The target is a SelT/SelW/SelH family protein from an unclassified Psychrilyobacter, possibly a single domain of it: MKPVLSIEFCISCGYEKRALTLMETFVRLYKNDVSSFNLIPSSGGAFEIKFEDLLIFSKRSEDRFPITEELLRTLDEKIRDKK

The starting antibody Fv, numbered sequentially along each chain, is: VH: EVQLVQSGPELKKPGASVKVSCKASGYNFTSSGMNWVRQAPGQGLEWMGWINTDTGRPTYADDFKGRFVFSLDTSVSTAYLQISSLKAEDTAVYYCERLKGGGNWGQGTLVTVSS VL: DIQVTQSPSSLSASVGDRVTITCITSTDILNLVNWYQQKPGKVPKLLISGDGWRMPGVPSRFSGSGSGTDFTLTISSLQPEDVATYYCLQIRRFPYTFGQGTKVEIK

Predicted complex (target, then binder):
């Protein structure tokens, strides 16, 4: 079964453009490797990236936004390991 | 604060070997990949490849498959670049660069190869 | 391998000028380009991450734009401290490839 890729983001913080931009990249790169792409409205400064139940990036933990390259390298490895 | 500290400059003769170290501090070493970048004197940047610091799996650009070897010692949070059978055209500054936290760069290691 | 052609190779401009540096790729790389600044005698610094995100502490006069095969780094008002060589790097797929660099000087 193909994995789920999600972005949880703070609506009231105005992070929707960052979330939508990142999700466009995820869809264009991983559309054949992922069963669904979820955008999850949230609060509290959230910007949390999950691959299945695995948290691959947490703004809450890192106190910064992710760098796109680091996410892609992590996702490439996780997708390869699932196959 | 994240720091990448590279080993000092090297002067070598053709045919010798060199091992450049890149010691990381201020973050979880295995949580981030490490790029290696070359810059010959007066030239531009050249991506050599990267190593996954969690798995130890390297990826090399075509021009760097063979004589160039990336490795790790996770017990001391250090990445290594080894170059064997040195040639004069290997004269360059070699950088390590971390992806996470804003693309932290080592200070560079000048390797000079001359007869 | 994805070819990256950067132009111009050098330029000279006045303080306050708008400066544009272009990278063109041999194939579609979405918006997956990094931009680096290397000041004379210094290590390179990431300015703009893939998807066009300006790194923390980078002045707002720097911006990245473009998608597909044509990408632009813009300095809206050149400052003396912006004298450097600028590089793009495609990060769509391995091997990554740098543009050859653009040296920016003040005239």
């Amino acid at each position: 079964m193909k994995p789920v890729l999600s972005i949880e983001f703070c609506i009231s913080c105005g992070y929707e453009k960052r979330a939508l931009t990142l999700m466009e990249t995820f869809v264009r790169l991983y559309k054949n490797d992922v069963s669904s792409f979820n955008l999850i409205p949230s609060s509290g400064g959230a910007f949390e990236i999950k691959f299945e139940d695995l948290l691959i990036f947490s703004k809450r933990s890192e106190d910064r936004f992710p760098i796109t390259e680091e996410l892609l390298r992590t996702l490439d490895e996780k997708i390869r390991d699932k196959k | 604060e994240v720091q990448l500290v590279q080993s000092g400059p090297e002067l070598k003769k053709p045919g010798a070997s060199v091992k450049v170290s890149c010691k990381a501090s201020g973050y979880n070493f295995t949580s981030s990949g490490m790029n290696w970048v070359r810059q010959a004197p007066g030239q531009g940047l050249e991506w050599m490849g990267w190593i996954n610091t969690d798995t130890g799996r390297p990826t090399y650009a075509d021009d760097f498959k063979g004589r160039f070897v990336f490795s790790l010692d996770t017990s001391v949070s250090t990445a290594y670049l080894q170059i064997s059978s040195l040639k004069a055209e290997d004269t360059a500054v070699y950088y390590c660069e971390r992806l996470k936290g804003g693309g932290n760069w080592g200070q560079g290691t000048l390797v000079t190869v001359s007869s | 391998d994805i070819q990256v052609t950067q132009s111009p190779s050098s330029l000279s401009a006045s303080v306050g000028d708008r400066v544009t540096i272009t990278c063109i790729t041999s194939t579609d790389i979405l918006n997956l380009v990094n931009w680096y600044q290397q000041k004379p005698g210094k290590v390179p610094k990431l300015l703009i991450s893939g998807d066009g995100w300006r790194m923390p502490g980078v002045p707002s006069r720097f911006s990245g734009s473009g998608s597909g095969t044509d990408f632009t780094l813009t300095i809206s008002s050149l400052q003396p401290e912006d004298v450097a060589t600028y590089y793009c790097l495609q990060i769509r797929r391995f091997p990554y490839t740098f543009g050859q660099g653009t040296k920016v000087e003040i005239k």

Every structure and binding outcome here is a computer prediction, and none has been measured.

Are heavy-chain p.Asn35Tyr and p.Lys100Asp with light-chain p.Leu32Tyr and p.Trp53Gln good or bad for binding? Very bad, by prediction, so the starting design remains the reference, the best design so far. There, heavy-chain Lys100 forms a salt bridge with target Glu62, and Asn35 grazes target Glu69. Light-chain Leu32 and Trp53 rest against target Leu72 and Arg18. Aspartate could repel Glu62, but the variant cannot be placed reliably, so the cause is uncertain.

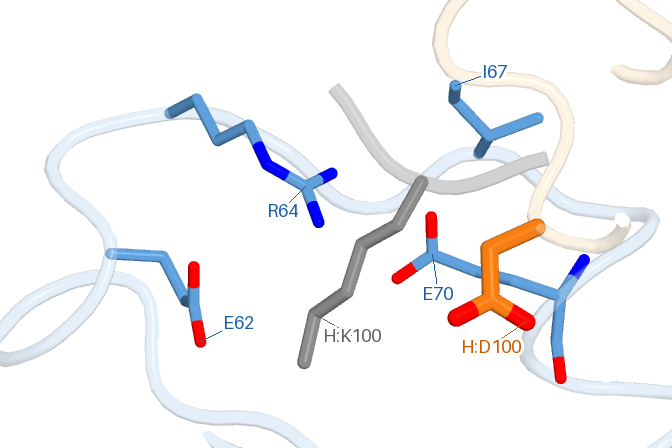
Heavy-chain p.Lys100Asp is laid onto the earlier pose, with the old side chain gray, the new one orange, and target Glu62, Arg64, Ile67 and Glu70 blue. Here and below, any dashes link polar atoms that lie close in one sampled model; a bond that most other predictions lack is treated as absent in the text.

What's the binding verdict on light-chain p.Leu30Ile? Favorable: predicted binding is much stronger, and this variant becomes the reference. Both side chains, in CDR-L1, lie against target Arg28 and Leu29. Elsewhere, heavy-chain Asn35 gains hydrogen bonds to target Glu69 and Arg73, while light-chain Tyr96 loses its bond to Glu69. Isoleucine's branching may shift how the antibody sits, though the local contacts do not explain the gain.

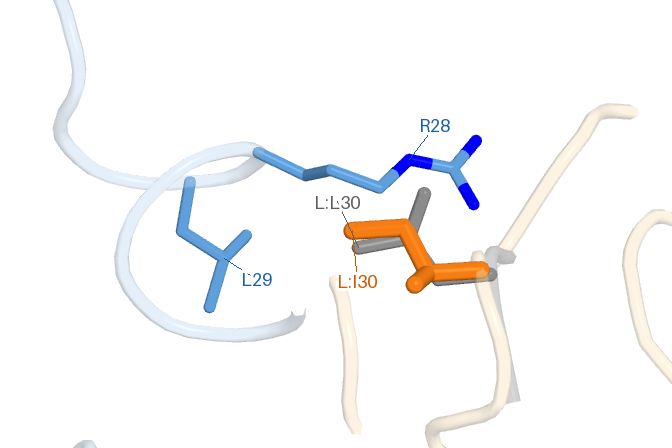
Light-chain p.Leu30Ile is shown with target Arg28 and Leu29.

Can a variant with heavy-chain p.Arg57Phe and light-chain p.Ile30Leu, p.Ser49Gln and p.Asp51Asn out-bind the reference? No, it is predicted to fall far short. Phenylalanine cannot keep the salt bridge from heavy-chain Arg57 to target Glu77, and the previous swap is undone. Light-chain Ser49 and Asp51, which hydrogen-bond to target Thr68, both change too. With no dependable structure for the variant, the blame cannot be divided.

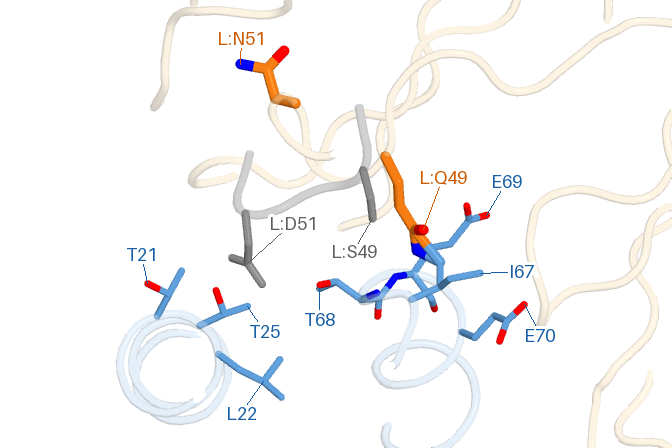
Light-chain p.Ser49Gln and p.Asp51Asn are shown with target residues including Thr21, Thr25, Ile67 and Thr68.

Would the antibody bind better or worse after heavy-chain p.Leu99Ile and p.Lys100Ala with light-chain p.Asp51Leu and p.Tyr96Ser? Better, the model predicts, and all four swaps enter the reference. In CDR-L2, light-chain Leu51 trades aspartate's hydrogen bonds for nonpolar contact with target Thr21, Leu22, Thr25 and Thr68. This may spare the cost of burying a charge.

In CDR-H3, heavy-chain Ile99 keeps leucine's contacts with target Glu69, Glu70 and Arg73, while Ala100 gives up the salt bridge to target Glu62. Light-chain Ser96 loses tyrosine's hydrogen bond to target Arg73. Those polar links appear dispensable here, although no single swap can claim the gain.

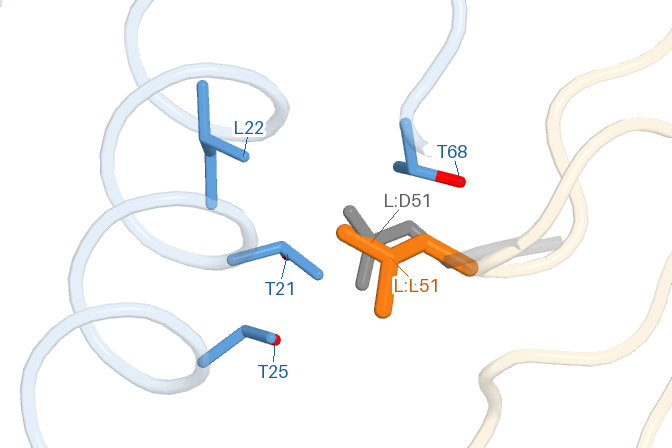
Light-chain p.Asp51Leu is shown with target Thr21, Leu22, Thr25 and Thr68.

Are heavy-chain p.Ile99Leu and p.Ala100Arg with light-chain p.Ile91Val and p.Phe94Tyr good or bad for binding? Very bad, in the prediction, and the reference stands. Heavy-chain Arg100 restores the salt bridge to target Glu62 but sits near the like charge of target Arg64. Light-chain Tyr94 adds a hydrogen bond to target Arg73. Meanwhile, light-chain Val91 loses target Thr68, and heavy-chain Leu99 and Asn35 lose their links to target Glu69. The new polar bonds seem not to repay a looser central fit.

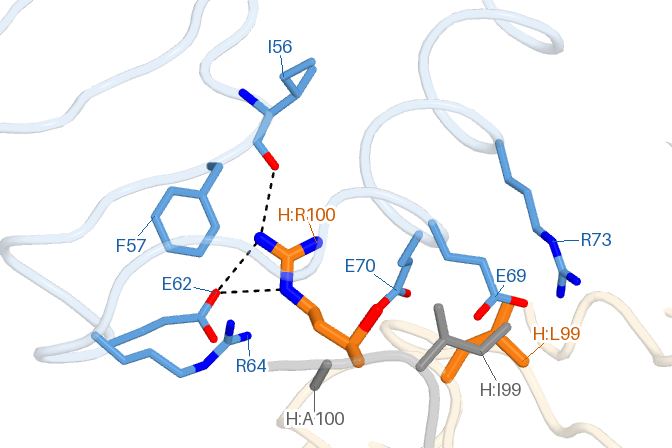
Heavy-chain p.Ala100Arg and p.Ile99Leu are shown with target residues including Glu62, Arg64, Glu69, Glu70 and Arg73.

What's the binding verdict on heavy-chain p.Gly102Asn with light-chain p.Phe94Leu? Favorable: stronger binding is predicted, and both swaps join the reference. Light-chain Leu94, in CDR-L3, leans on target Arg73 as phenylalanine does, so an aromatic ring seems unnecessary. Heavy-chain position 102 has no lasting target contact before or after. The contacts leave the gain unexplained.

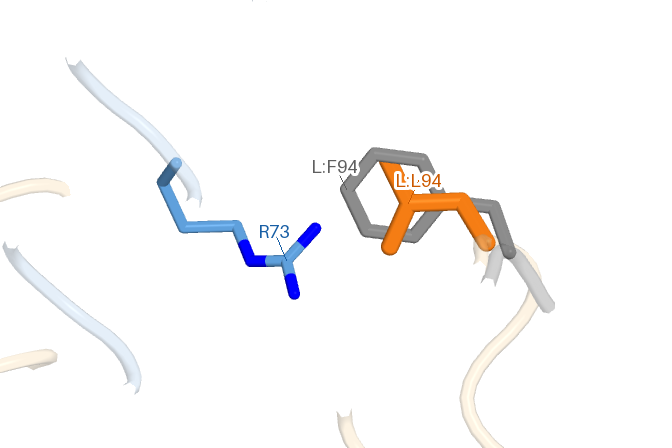
Light-chain p.Phe94Leu is shown with target Arg73.

Can light-chain p.Leu32Arg with p.Arg92Asn out-bind the reference? No, the pair falls far short in predicted binding. Light-chain Arg32 meets the same target residues as leucine, Thr25, Leu29 and Leu72, but brings a charge into a largely nonpolar patch, which is probably costly. The shorter light-chain Asn92 also only brushes target Leu29, where arginine lies against it.

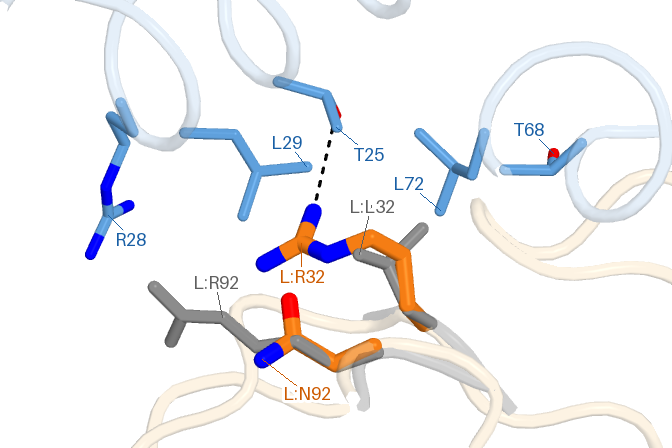
Light-chain p.Leu32Arg and p.Arg92Asn are shown with target Thr25, Arg28, Leu29, Thr68 and Leu72.

Would the antibody bind better or worse after heavy-chain p.Trp50Arg and p.Ala100Phe? Worse, the prediction suggests. In CDR-H2, heavy-chain Trp50 covers target Arg73 and Glu77. Arginine loses Glu77 and sets a positive charge beside Arg73, a plausible source of repulsion. Heavy-chain Phe100, for all its bulk, only skims the target, much as alanine does.

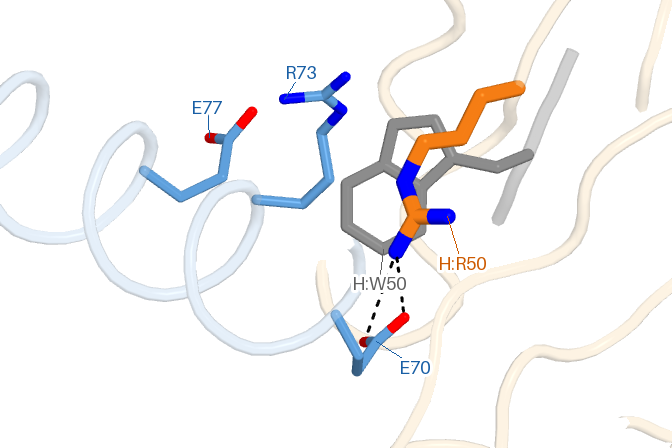
Heavy-chain p.Trp50Arg is shown with target Glu70, Arg73 and Glu77.

Is light-chain p.Ser49Val good or bad for binding? Bad, as modelled. This framework serine touches target Ile67 and hydrogen-bonds to both the backbone and side chain of target Thr68. Valine keeps only the Ile67 contact. Nearby, light-chain Gly50 loses its backbone bond to Thr68, and Leu51 leaves target Leu22 and Thr25. Since this swap comes alone, it suggests that a small hydroxyl side chain helps seat CDR-L2.

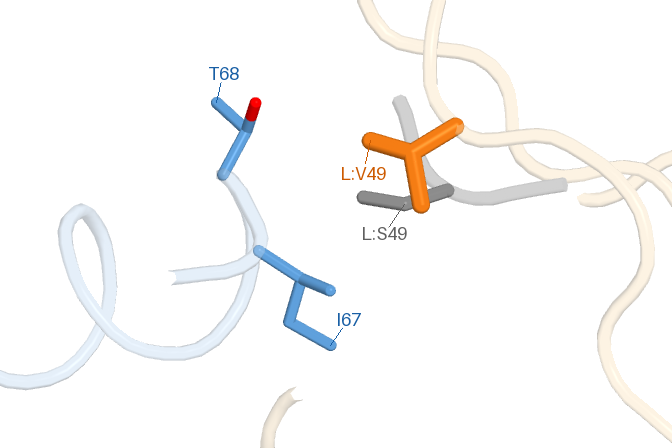
Light-chain p.Ser49Val is shown with target Ile67 and Thr68.

What's the binding verdict on heavy-chain p.Gly101Pro with light-chain p.Ser49Phe, p.Leu51Met and p.Ile91Leu? Unfavorable: much weaker binding is expected. Light-chain Phe49 touches target Ile67 and Glu69 but cannot make serine's hydrogen bonds. Light-chain Met51 loses steady contact altogether, and Leu91 loses target Thr68 and the backbone bond to target Arg73. Heavy-chain Pro101 settles against target Ile67, apparently too little to offset the disruption around Thr68.

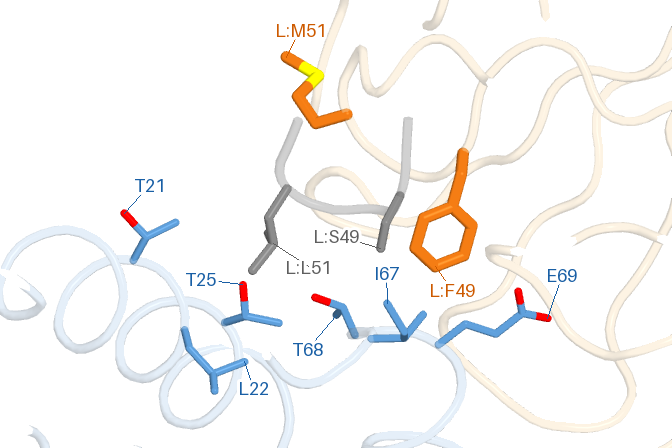
Light-chain p.Ser49Phe and p.Leu51Met are shown with target residues including Thr21, Leu22, Thr25, Ile67 and Thr68.

Can light-chain p.Gly50Phe with p.Trp53Asp out-bind the reference? No, it is predicted to fall short. Light-chain Trp53 spreads across target Arg18, Leu22, Pro66, Ile67 and Thr68, whereas aspartate offers only a salt bridge to Arg18. Light-chain Phe50 loses glycine's backbone bond to Thr68, and Ser49 loses its bonds there too. An exposed charge pair probably cannot replace so close a fit.

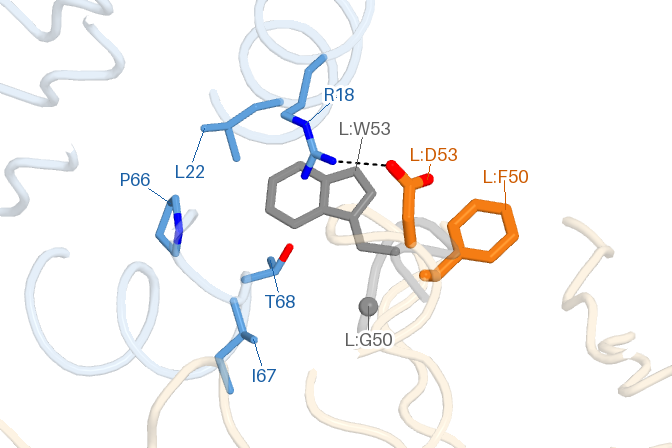
Light-chain p.Trp53Asp and p.Gly50Phe are shown with target Arg18, Leu22, Pro66, Ile67 and Thr68.

Would the antibody bind better or worse after light-chain p.Ser49Gln and p.Leu51Phe? Worse, by prediction. Light-chain Gln49 still bonds to the backbone of target Thr68, but no longer to its side chain. Light-chain Phe51 keeps target Thr21 while losing Leu22, Thr25 and Thr68, and the bond from light-chain Gly50 disappears. Both replacements are larger, so crowding is a reasonable explanation.

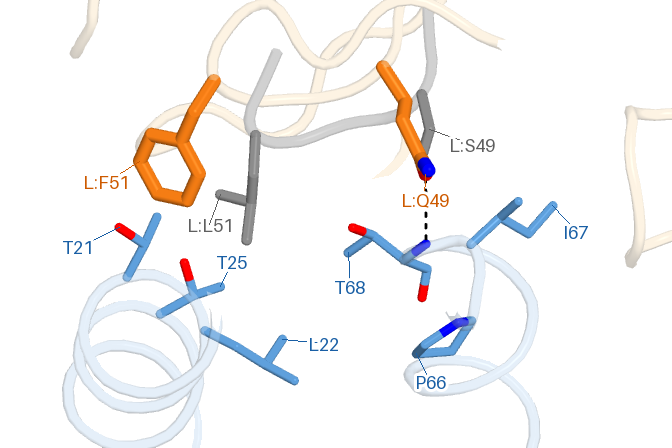
Light-chain p.Leu51Phe and p.Ser49Gln are shown with target residues including Thr21, Leu22, Thr25 and Thr68.

Is heavy-chain p.Gly101Ser with light-chain p.Leu94Asp good or bad for binding? Neither: predicted binding is about the same, and the reference is kept. Heavy-chain Ser101, like glycine, only grazes the target loop around Arg64 and Phe65. Light-chain Asp94 exchanges leucine's nonpolar contact with target Arg73 for a salt bridge, while heavy-chain Ile99 loses Arg73. Gains and losses may cancel.

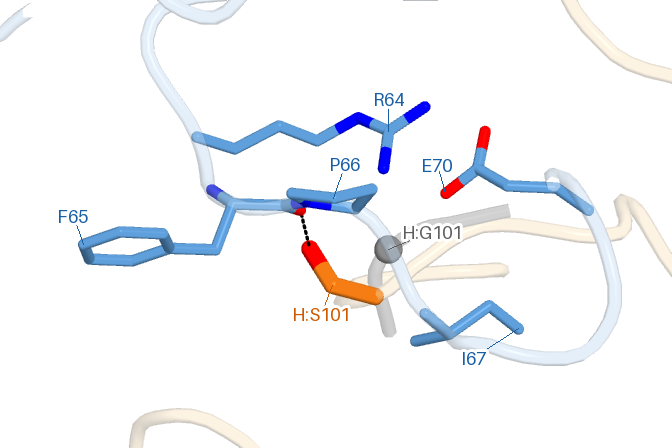
Heavy-chain p.Gly101Ser is shown with target Arg64, Phe65, Pro66, Ile67 and Glu70.

What's the binding verdict on heavy-chain p.Asn52Lys and p.Arg57Asp with light-chain p.Ile30Tyr and p.Trp53Thr? Unfavorable: predicted binding is far weaker. Target Glu77 loses its hydrogen bond from heavy-chain Asn52, its salt bridge from Arg57 and its contact with Trp50, though Lys52 touches it. Light-chain Thr53 merely brushes target Arg18, giving up tryptophan's broad coverage. Light-chain Tyr30 keeps target Arg28 and Leu29, so the other swaps are likelier causes.

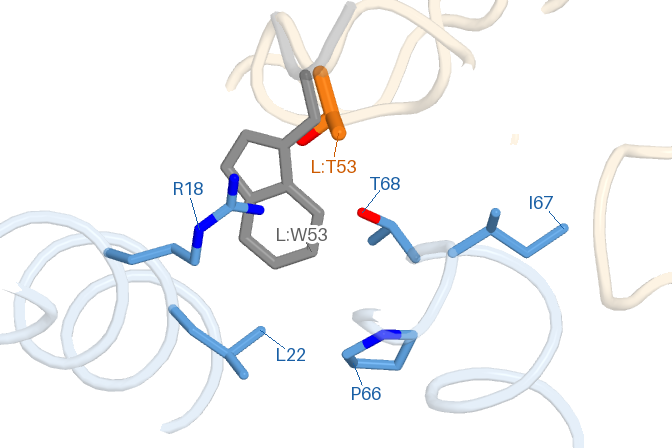
Light-chain p.Trp53Thr is shown with target Arg18, Leu22, Pro66, Ile67 and Thr68.

Can light-chain p.Ile30Leu with p.Arg54Leu out-bind the reference? No, the prediction is a tie, and neither swap is kept. Light-chain Leu30 meets target Arg28 and Leu29 just as isoleucine does, and position 54 has no steady contact either way. Isoleucine's earlier advantage may depend on the surrounding sequence, or the second swap may mask its loss.

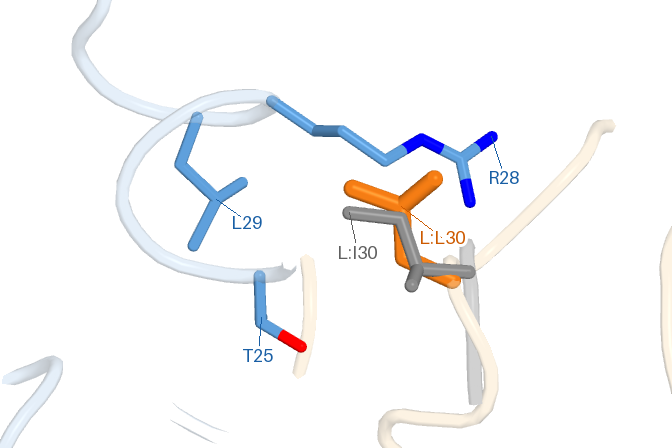
Light-chain p.Ile30Leu is shown with target Thr25, Arg28 and Leu29.

Would the antibody bind better or worse after heavy-chain p.Asn102Asp and p.Gly103Lys with light-chain p.Ile29Val and p.Ile30Leu? Neither: predicted binding is similar, so the reference stays. Heavy-chain Lys103 reaches target Ile67 and forms a salt bridge with target Glu69, where glycine has no lasting contact, yet the variant gains nothing overall. Heavy-chain Asp102 and light-chain Val29 stay clear of the target, and light-chain Leu30 again preserves isoleucine's contacts.

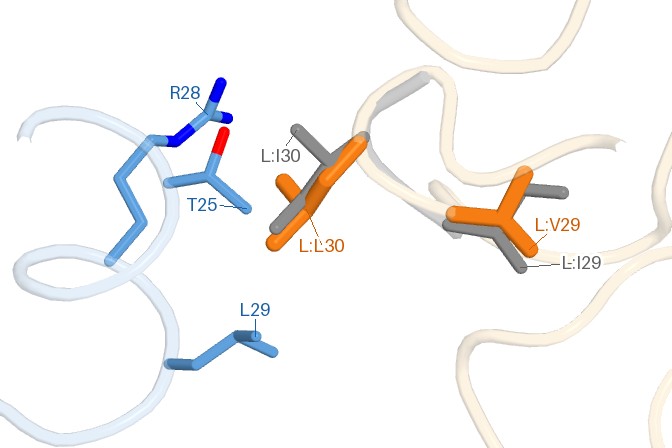
Light-chain p.Ile30Leu and p.Ile29Val are shown with target Thr25, Arg28 and Leu29.

Is heavy-chain p.Ala100Gly with light-chain p.Ser49Thr good or bad for binding? Neither, as computed, and the reference is unchanged. Heavy-chain Gly100 skims the same target residues as alanine. Light-chain Thr49 keeps target Ile67 and the bond to the Thr68 backbone, though not the one to its side chain. Threonine resembles valine in shape, so its hydroxyl may be why it is tolerated.

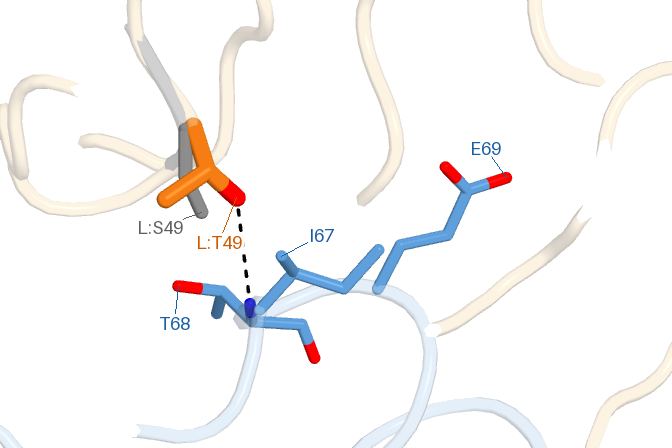
Light-chain p.Ser49Thr is shown with target Ile67, Thr68 and Glu69.

The best design overall, predicted to bind far better than the start, carries heavy-chain p.Leu99Ile, p.Lys100Ala and p.Gly102Asn with light-chain p.Leu30Ile, p.Asp51Leu, p.Phe94Leu and p.Tyr96Ser: VH: EVQLVQSGPELKKPGASVKVSCKASGYNFTSSGMNWVRQAPGQGLEWMGWINTDTGRPTYADDFKGRFVFSLDTSVSTAYLQISSLKAEDTAVYYCERIAGNGNWGQGTLVTVSS VL: DIQVTQSPSSLSASVGDRVTITCITSTDIINLVNWYQQKPGKVPKLLISGLGWRMPGVPSRFSGSGSGTDFTLTISSLQPEDVATYYCLQIRRLPSTFGQGTKVEIK

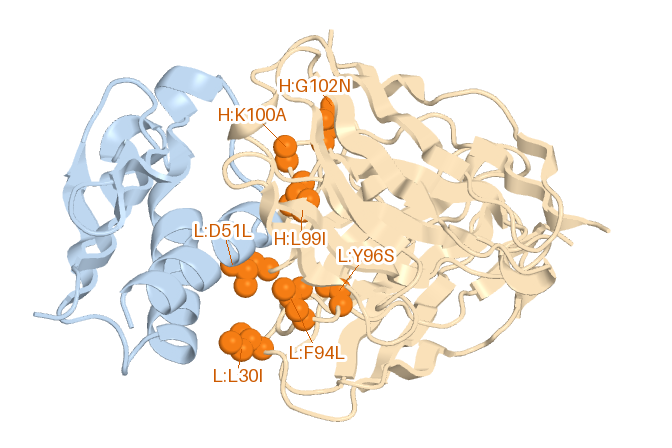
The final complex is shown with the target pale blue, the antibody pale orange, and side chains that differ from the start as orange spheres.

The predictions favor a close fit around target Ile67 and Thr68, made by a small hydroxyl side chain at light-chain position 49, glycine at 50, leucine at 51 and a broad tryptophan at 53. They also favor aliphatic residues at light-chain 30 and 32 against the patch around target Leu29, and isoleucines at light-chain 91 and heavy-chain 99 beside target Glu69. Along the same target helix, heavy-chain Trp50 covers Arg73, while heavy-chain Asn52 and Arg57 supply polar partners for Glu77. Heavy-chain position 100 can stay small, and light-chain 94 accepts leucine or aspartate.

The predictions disfavor extra bulk at light-chain 49 to 51, shrinking light-chain Trp53, positive charge at light-chain 32 or heavy-chain 50, and stripping target Glu77 of its partners. Most of these preferences are inferred from grouped swaps, but no variant that adds a salt bridge improves predicted binding, so preserving the fit looks the better priority.